The target is the lysozyme inhibitor LprI N-terminal domain-containing protein from Alphaproteobacteria (possibly one domain of it): MRVLAAILTLLISSAAAAQECKTCSMADACTKAYFKATLEAQSATKQAIRDWKQNLDKKASAELSNRGALALQDAMETQVRSELERLKECLAKIR
The starting binder is an 88-residue minibinder: SLLKLFFEFLNILIKMSENSGSAVEKVEEAWEYLEELLKDGFFLFSVEEAEKELNEKEEEIKKISPEVGKLFKKIKEKILKKLKEAEN

Co-folded model of the target and the binder:
């Protein structure tokens, strides 16, 4: 409930600010949302890699450890690509 | 690659900022994002390929804005330093 309310409040505030310079304010909101989403994805990925390495068998090779970290980073890159497409869609609505 | 996604984001920021003079500030924000990503050495591509891509992007940016180009050169140098450290 609070997370949903916070998201709605941010969206409502962005719309209100956009009335003064609709194109400028909406574009800035689009880029800030992208930046926030990608930093959250990075933070989640960093934690997942830490968990992966901590839960790995102590006899596991460095190659296995790195391979799991690589897979997690690859998933983050896919998510960041998705967020970039959302940014392009966000900006396209303004124009 | 993550670098190419970062370059696409930079292009968008520069284009948005051409009329406001805030491009340097937006590139600095993007740098802070990339620096955070690099802290744990998660870049997983060859230093040679990264240097080529970074040099090519630097020349492109310098043609658009010498000021942003100077900032990007600093970013490039930090990225390459981090990649060399991670390679070891």
């Amino acid at each position: 409930m609070r997370v949903l309310a916070a998201i709605l409040t941010l969206l409502i505030s962005s719309a209100a600010a956009a009335q003064e310079c609709k194109t400028c304010s909406m574009a800035d909101a689009c880029t800030k949302a992208y930046f926030k989403a990608t930093l959250e994805a990075q933070s989640a990925t960093k934690q997942a890699i830490r968990d992966w390495k901590q839960n790995l068998d102590k006899k596991a090779s460095a190659e296995l450890s790195n391979r799991g970290a690589l897979a997690l980073q690859d998933a983050m890159e896919t998510q960041v690509r998705s967020e970039l497409e959302r940014l392009k869609e966000c900006l396209a609505k303004i124009r | 690659s993550l670098l190419k996604l970062f370059f696409e984001f930079l292009n968008i920021l520069i284009k948005m900022s051409e009329n406001s003079g805030s491009a340097v500030e937006k590139v600095e924000e993007a740098w802070e994002y990339l620096e955070e990503l690099l802290k744990d050495g998660f870049f997983l591509f060859s230093v040679e390929e990264a240097e080529k891509e970074l040099n090519e992007k630097e020349e492109e940016i310098k043609k658009i804005s010498p000021e942003v180009g100077k900032l990007f050169k600093k970013i490039k140098e930090k990225i390459l330093k981090k990649l060399k450290e991670a390679e070891n």

Structures and outcomes here are all computed: each effect is read from a prediction model's score for the interface, and no experiment has confirmed any of them.

## Variant 1: E8I, Y33W, E36I, L44F

Four swaps went in together. On helix 1 of the binder, E8 lay against the target's L84 and formed a salt bridge with its K88. On helix 2, Y33 sat on F35, T38 and L39 of the target, while E36 covered Q42 and bridged to K46. L44, in the loop after helix 2, rested on the target's L70.

Binding after these swaps was predicted to be about the same, so the working design stayed as it was. I8 kept L84 but lost the salt bridge, I36 moved to L39, W33 shifted to T31, K32 and F35, and F44 met Q73. Probably the added nonpolar contact offset the two lost charge pairs.

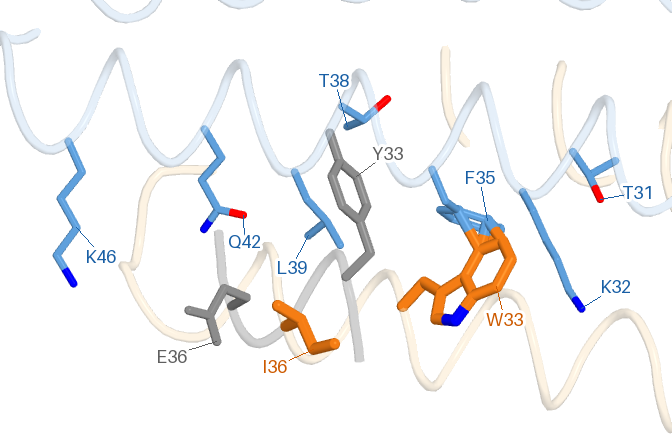
Y33W and E36I near the target's T31, F35, L39 and K46, with the old side chains in gray, the new ones in orange and the target's residues in blue. Only one of the repeated predictions is pictured each time, with dashes for its possible hydrogen bonds; the text follows the consensus of the predictions, so the two can differ.

## Variant 2: L5G, L13F, E36F, F42Y

The next set also started from the original binder. L5 packed against the target's V80 and R81, and L13, further along helix 1, only grazed T31. E36 had its contact with Q42 and its bridge to K46, and F42 in the loop covered K46 and I49.

With these swaps in place, the target was predicted to be engaged far worse than by the running best, and they were dropped. The model settled on no reliable pose, so the new contacts can't be read. One likely factor is L5G, since glycine has no side chain to cover V80.

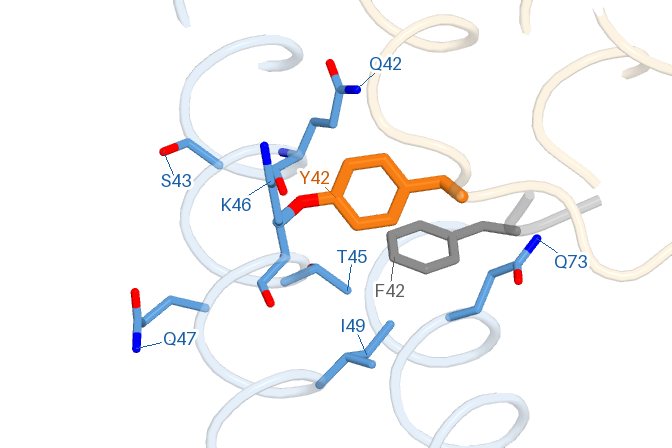
F42Y in the binder's loop, facing the target's K46 and I49.

## Variant 3: L2V, L5M, F9K, L44F

Three of these swaps were on helix 1. There, L2 touched the target's M76 and E77, L5 touched V80 and R81, and F9 sat against Y34 and L87. The fourth replaced L44, the loop residue on L70.

The predicted binding verdict was much worse, and the working design was kept. The variant's placement was too uncertain to give contacts. F9K probably hurt, because it puts a charged side chain where an aromatic one had met largely nonpolar neighbors.

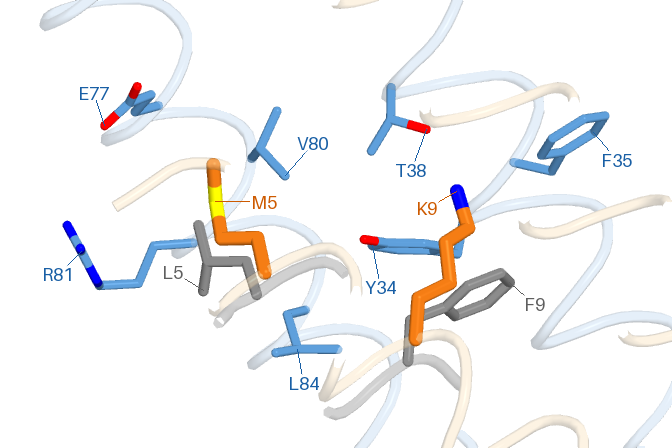
L5M and F9K, laid onto the earlier design's pose, near the target's Y34, V80, R81 and L84.

## Variant 4: L5F, E8R, E36D

L5 again had V80 and R81 of the target as neighbors. E8 held L84 and the salt bridge to K88, and E36 held Q42 and the bridge to K46.

Together the three swaps were predicted to strongly disfavor complex formation, and none was carried forward. No dependable pose came out. The plainest suspect is E8R, which reverses the charge facing the target's K88 and so likely swaps attraction for repulsion.

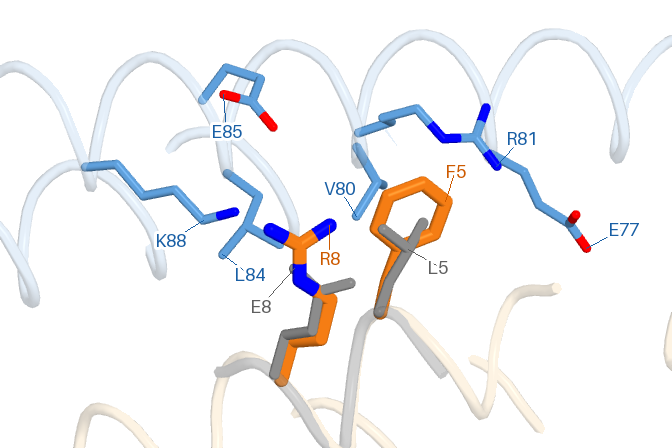
L5F and E8R, laid onto the earlier design's pose, near the target's V80, R81, L84 and K88.

## Variant 5: E8N, F9M, I12V, L44M

This variant changed three helix 1 residues in a row along the interface: E8 (on L84, bridged to K88), F9 (on Y34 and L87) and I12 (on L87 and K88). It also changed L44, on the target's L70.

The likely effect was predicted to be much weaker binding, so the working design was unchanged. The new contacts could not be resolved. E8N removes the charge that paired with K88, which may have contributed, but the swaps were not tested apart.

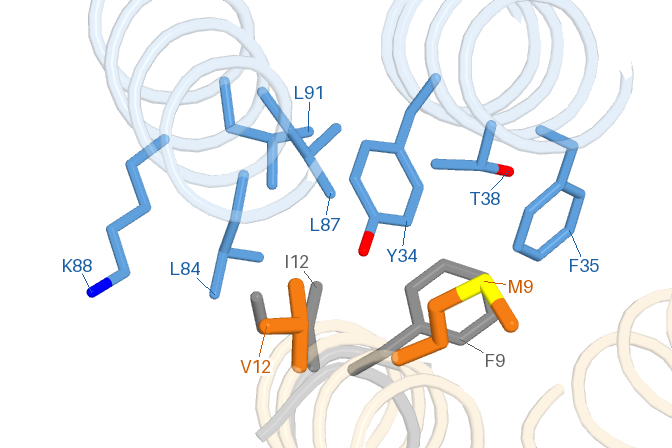
F9M and I12V beside the target's Y34, L84, L87 and K88.

## Variant 6: M16H, E29H, D40A, L44G

M16, near the end of helix 1, packed on A27, T31 and L91 of the target. E29 on helix 2 hardly reached F35. In the loop, D40 made a salt bridge with K46 and L44 covered L70.

Binding after these swaps was predicted to be weaker, and they were set aside. The model was unsure where the binder sat. L44G leaves no side chain to cover L70, a likely part of the loss.

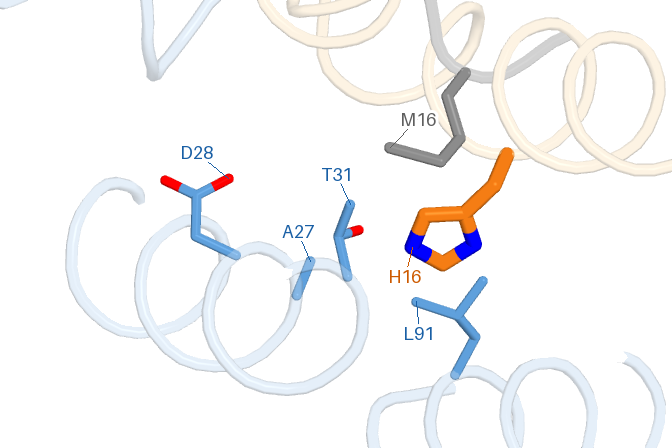
M16H at the end of helix 1, near the target's A27, T31 and L91.

## Variant 7: E8M, M16Y, E36T, D40Y

Three of these swaps replaced acidic residues: E8, paired with the target's K88, and E36 and D40, both paired with its K46. The fourth replaced M16, on A27, T31 and L91.

With all four in place, the target was predicted to be engaged worse than by the running best, which stayed. Again there was no trustworthy pose. Losing every one of those acidic partners for the target's lysines at once probably cost attraction.

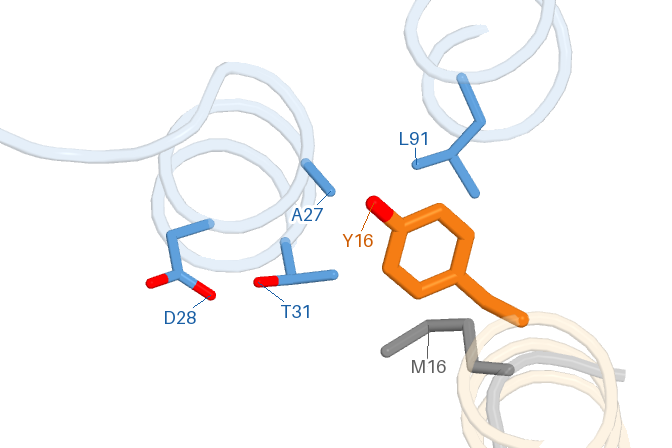
M16Y near the target's A27, D28, T31 and L91.

## Variant 8: L5F, E8D, M16I

All three swaps were on helix 1, and all were fairly conservative. L5 lay on V80 and R81 of the target, E8 on L84 with its bridge to K88, and M16 on A27, T31 and L91.

The predicted binding verdict was worse, and the working design stood. With no firm pose, the contacts don't explain why. The nonpolar residues stayed nonpolar and the acid stayed acidic, so size or reach may matter here.

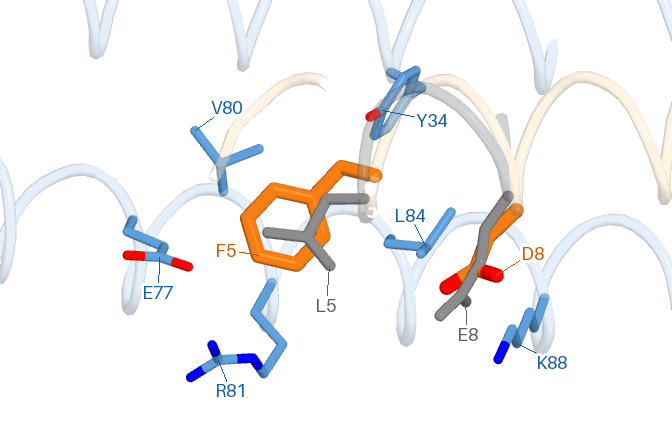
L5F and E8D near the target's V80, R81, L84 and K88.

## Variant 9: F9A, L37V, F43Y

F9 sat against the target's Y34 and L87. L37 on helix 2 packed on Q42 and M76, and F43 in the loop only skimmed Q73.

The trio was predicted to disfavor complex formation and was not kept. No clear binding position emerged. F9A probably contributed, since alanine is too small to cover what the aromatic ring had covered.

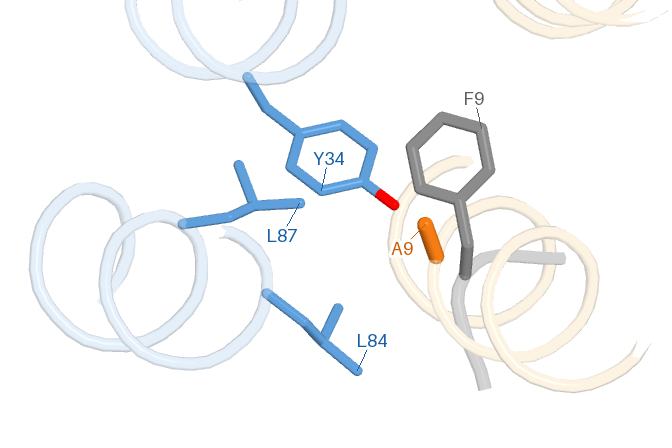
F9A facing the target's Y34, L84 and L87.

## Variant 10: F9S, Y33R, E36A, L37R

One swap fell on helix 1, at F9 (on Y34 and L87). Three fell on helix 2: Y33 (on F35, T38 and L39), E36 (on Q42, bridged to K46) and L37 (on Q42 and M76).

The likely effect was predicted to be weaker binding, so the earlier residues were retained. The pose was again unclear. Two new arginines, in place of side chains that had met F35, L39 and M76, probably fit this mostly nonpolar patch poorly.

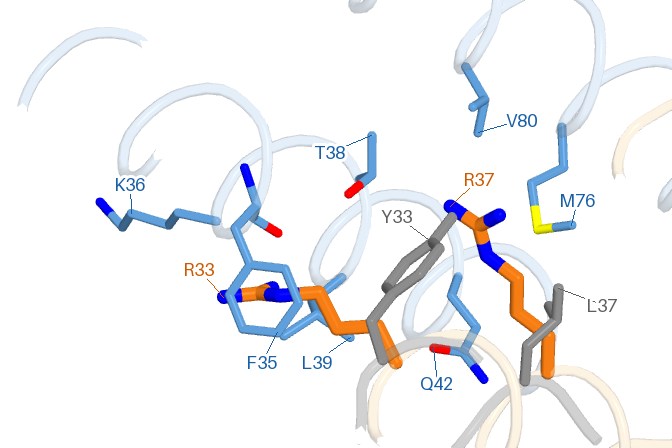
Y33R and L37R, laid onto the earlier design's pose, near the target's F35, L39, Q42 and M76.

## Variant 11: L2K, F9A, I12V, F42H

L2 touched M76 and E77 near the start of helix 1, with F9 on Y34 and L87 and I12 on L87 and K88 further along. F42 in the loop lay over K46 and I49 of the target.

Binding after these swaps was predicted to be much weaker, and the working design remained in place. No contacts could be assigned. The four swaps together trimmed the binder's nonpolar surface, a likely reason for the loss.

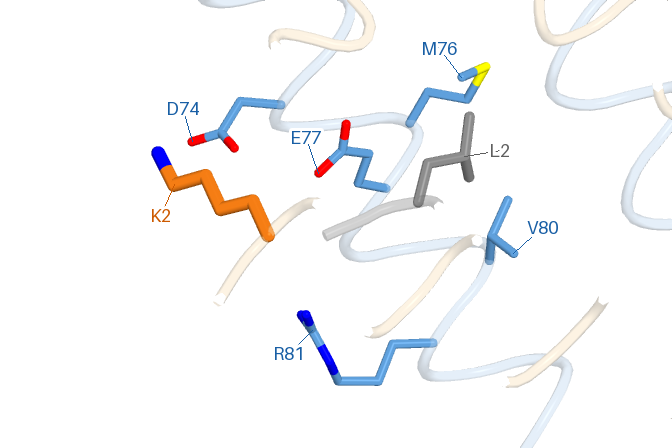
L2K, laid onto the earlier design's pose, near the target's M76, E77 and V80.

## Variant 12: Y33H, I75N, E87K

Only one of these swaps was at the interface: Y33, on F35, T38 and L39 of the target. I75 and E87 are on helix 4 of the binder and had no steady contact with the target.

With the three swaps in place, the target was predicted to be engaged far better than by the running best, and this variant became the working design. H33 kept F35 and L39 and hydrogen-bonded to T38. Elsewhere, L2 gained V80, L37 gained L39 and F42 gained R50, while I12 lost L87. The polar histidine may suit T38, but the contacts don't show what the helix 4 swaps added.

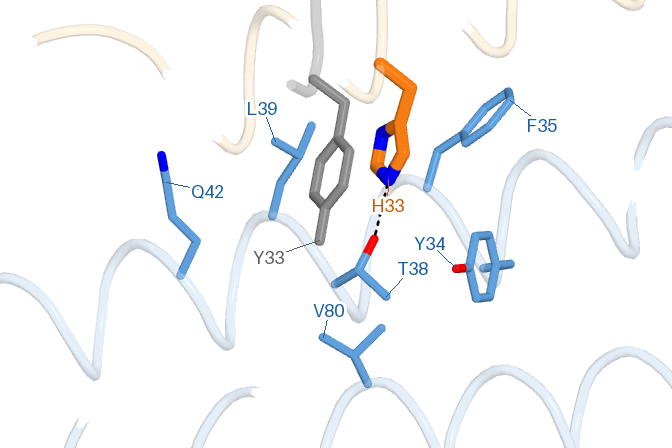
Y33H near the target's F35, T38 and L39.

## Variant 13: F9Q, L37G, K39R, F43L

In the new working design, F9 covered Y34, F35, L84 and L87 of the target. L37 packed on T38, L39 and Q42, with a backbone hydrogen bond to Q42. K39 came close to K46 without much contact, and F43 now lay across a broad patch including K46, I49 and M76.

The predicted binding verdict was much worse, and all four swaps were dropped. The model had no confidence in a pose. F9Q probably hurt by setting a polar side chain among nonpolar ones.

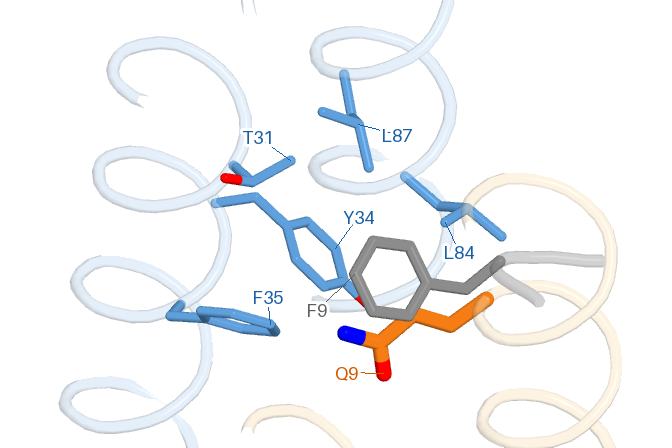
F9Q among the target's Y34, F35, L84 and L87.

## Variant 14: S1V, F9V, M16A, L37V

S1, at the binder's first position, was only just in reach of the target's E77. F9 had its four neighbors, Y34, F35, L84 and L87. M16 now packed on L91 alone, and L37 on T38, L39 and Q42.

The set was predicted to strongly disfavor complex formation, and the working design held. The contacts were lost to an uncertain pose. Three of the four swaps shrank nonpolar side chains, which likely left the target less well covered.

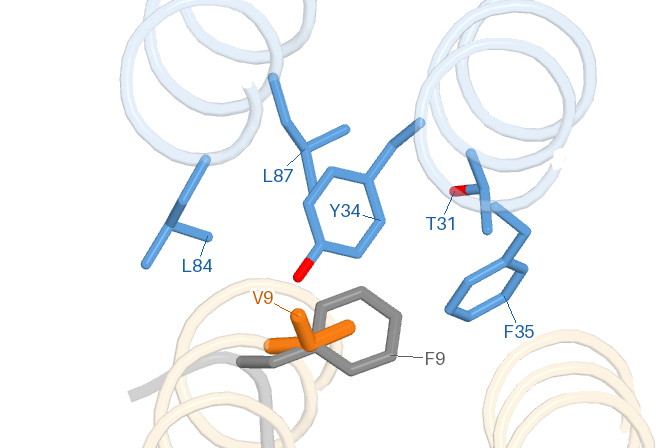
F9V near the target's Y34, F35, L84 and L87.

## Variant 15: L2E, F9I, F43H

L2 now packed on E77 and V80 of the target, F9 on Y34, F35, L84 and L87, and F43 on its broad patch around K46, I49 and M76.

The likely effect was predicted to be much weaker binding, and nothing was carried forward. No reliable pose was found. L2E sets a negative charge beside the target's negative E77, so repulsion is a reasonable suspect.

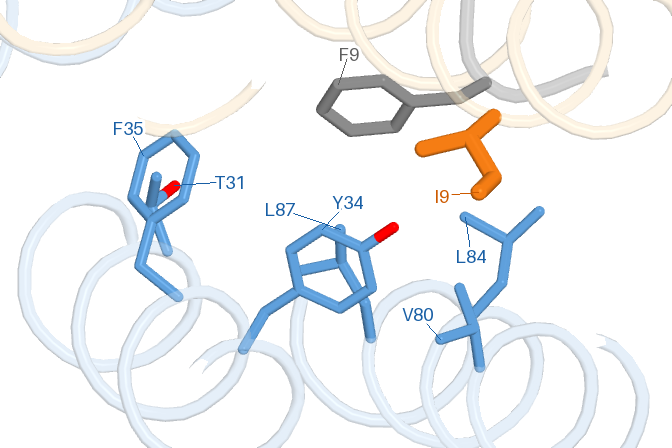
F9I near the target's Y34, F35, L84 and L87.

## Variant 16: E8Q, F9T, K39I, F42L

E8 now bridged to both R81 and K88 of the target while packing on L84. F9 had its four neighbors, K39 skirted K46, and F42 covered K46, I49 and R50.

Binding after these swaps was predicted to be much weaker, so the working design was unchanged. This time the contacts could be read. Q8 kept only L84, T9 kept only Y34, with a hydrogen bond, and L42 and I39 had no steady contact. L13 gained T31, but L44 lost N66 and its backbone bond to Q73. The loss of charge pairs and aromatic cover together probably explains the drop.

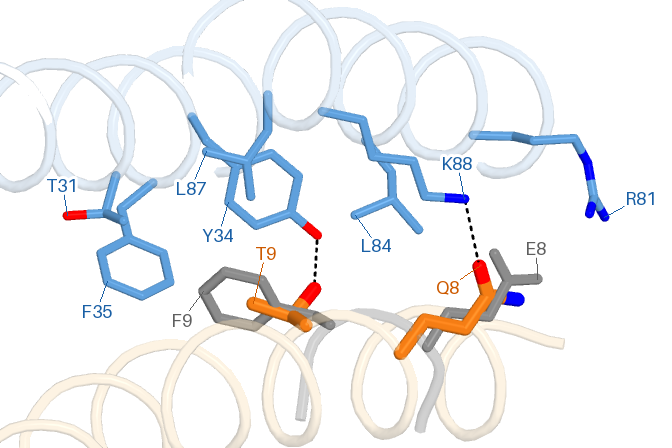
F9T and E8Q near the target's Y34, F35, R81, L84 and K88.

## Variant 17: L2Y, M16S, E36L, L44I

L2 packed on E77 and V80 of the target, and M16 on L91. E36 lay on L39 with a backbone hydrogen bond to Q42. L44 covered N66 and L70, with a backbone bond to Q73.

With these swaps in place, the target was predicted to be engaged better than by the running best, and the variant became the working design. Y2 reached M76, E77 and V80 and added a backbone bond to E77. S16 hardly met L91, L36 made a backbone bond to K46, and I44 kept all of L44's contacts. I12 gained L84 and L87, and A30 gained F35, though D40 lost its bridge to K46 and H33 its bond to T38. The larger, aromatic Y2 may have helped, but no swap was isolated.

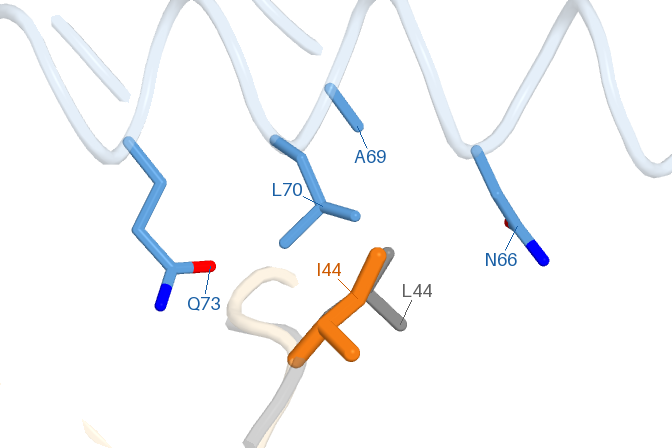
L44I in the loop, near the target's N66, L70 and Q73.

## Variant 18: F9Y, S20L, K26T, I44P

F9 still covered Y34, F35, L84 and L87 of the target. S20, in the loop between helices 1 and 2, had no steady contact. K26 on helix 2 made a salt bridge with D28, and I44 held N66, L70 and the backbone bond to Q73.

The predicted binding verdict was much worse, and the working design was kept. Y9 lost F35, T26 left D28 for T31, and P44 only brushed Q73. L20 did gain A27, but E8 lost its bridge to K88. Uncharged T26 can't pair with the target's acidic D28, a likely part of the cost.

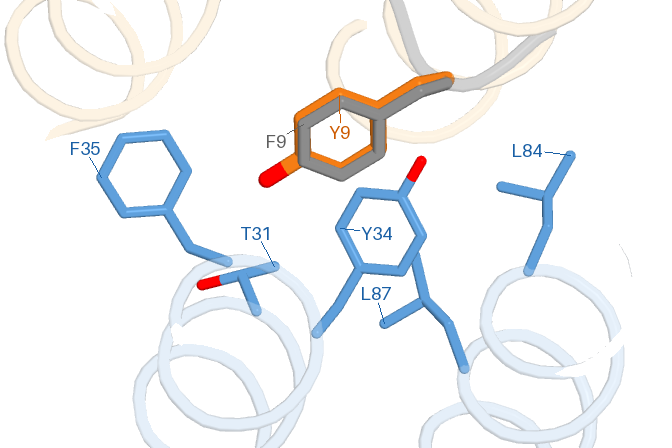
F9Y near the target's Y34, F35, L84 and L87.

## What this target wants from a binder

The best design overall was variant 17, predicted to bind far better than the starting binder: SYLKLFFEFLNILIKSSENSGSAVEKVEEAWEHLELLLKDGFFIFSVEEAEKELNEKEEEIKKISPEVGKLFKKNKEKILKKLKEAKN

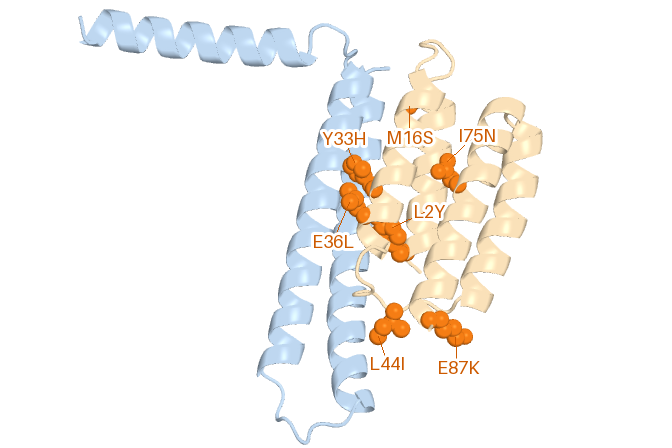
The whole final complex, with the target in pale blue, the binder in pale orange and the side chains that differ from the start as orange spheres.

The predictions favor a nonpolar stripe along helix 1, flanked by charge. F9 is its center, against Y34, F35, L84 and L87 of the target. Ten variants replaced it with small, polar, charged, aliphatic or tyrosine side chains, and all were predicted to be worse, though always alongside other swaps. L5 and I12 are also best kept, with the same caveat. At position 2, tyrosine appeared in the best design, while valine, lysine and glutamate appeared only in weaker ones.

An acid at position 8 suits the target's R81 and K88. Isoleucine was tolerated there once, but arginine was not, in the one mixed set that tried it. K26 is worth keeping opposite D28. On helix 2, position 33 accepted histidine or tryptophan, position 36 accepted isoleucine or leucine, and L37 is best left alone. In the loop, F42 and F43 should stay aromatic, and phenylalanine itself is the safest choice. Position 44 wants a nonpolar side chain such as leucine or isoleucine; glycine and proline are best avoided. Position 16 looks less critical, since serine was accepted there in the best design.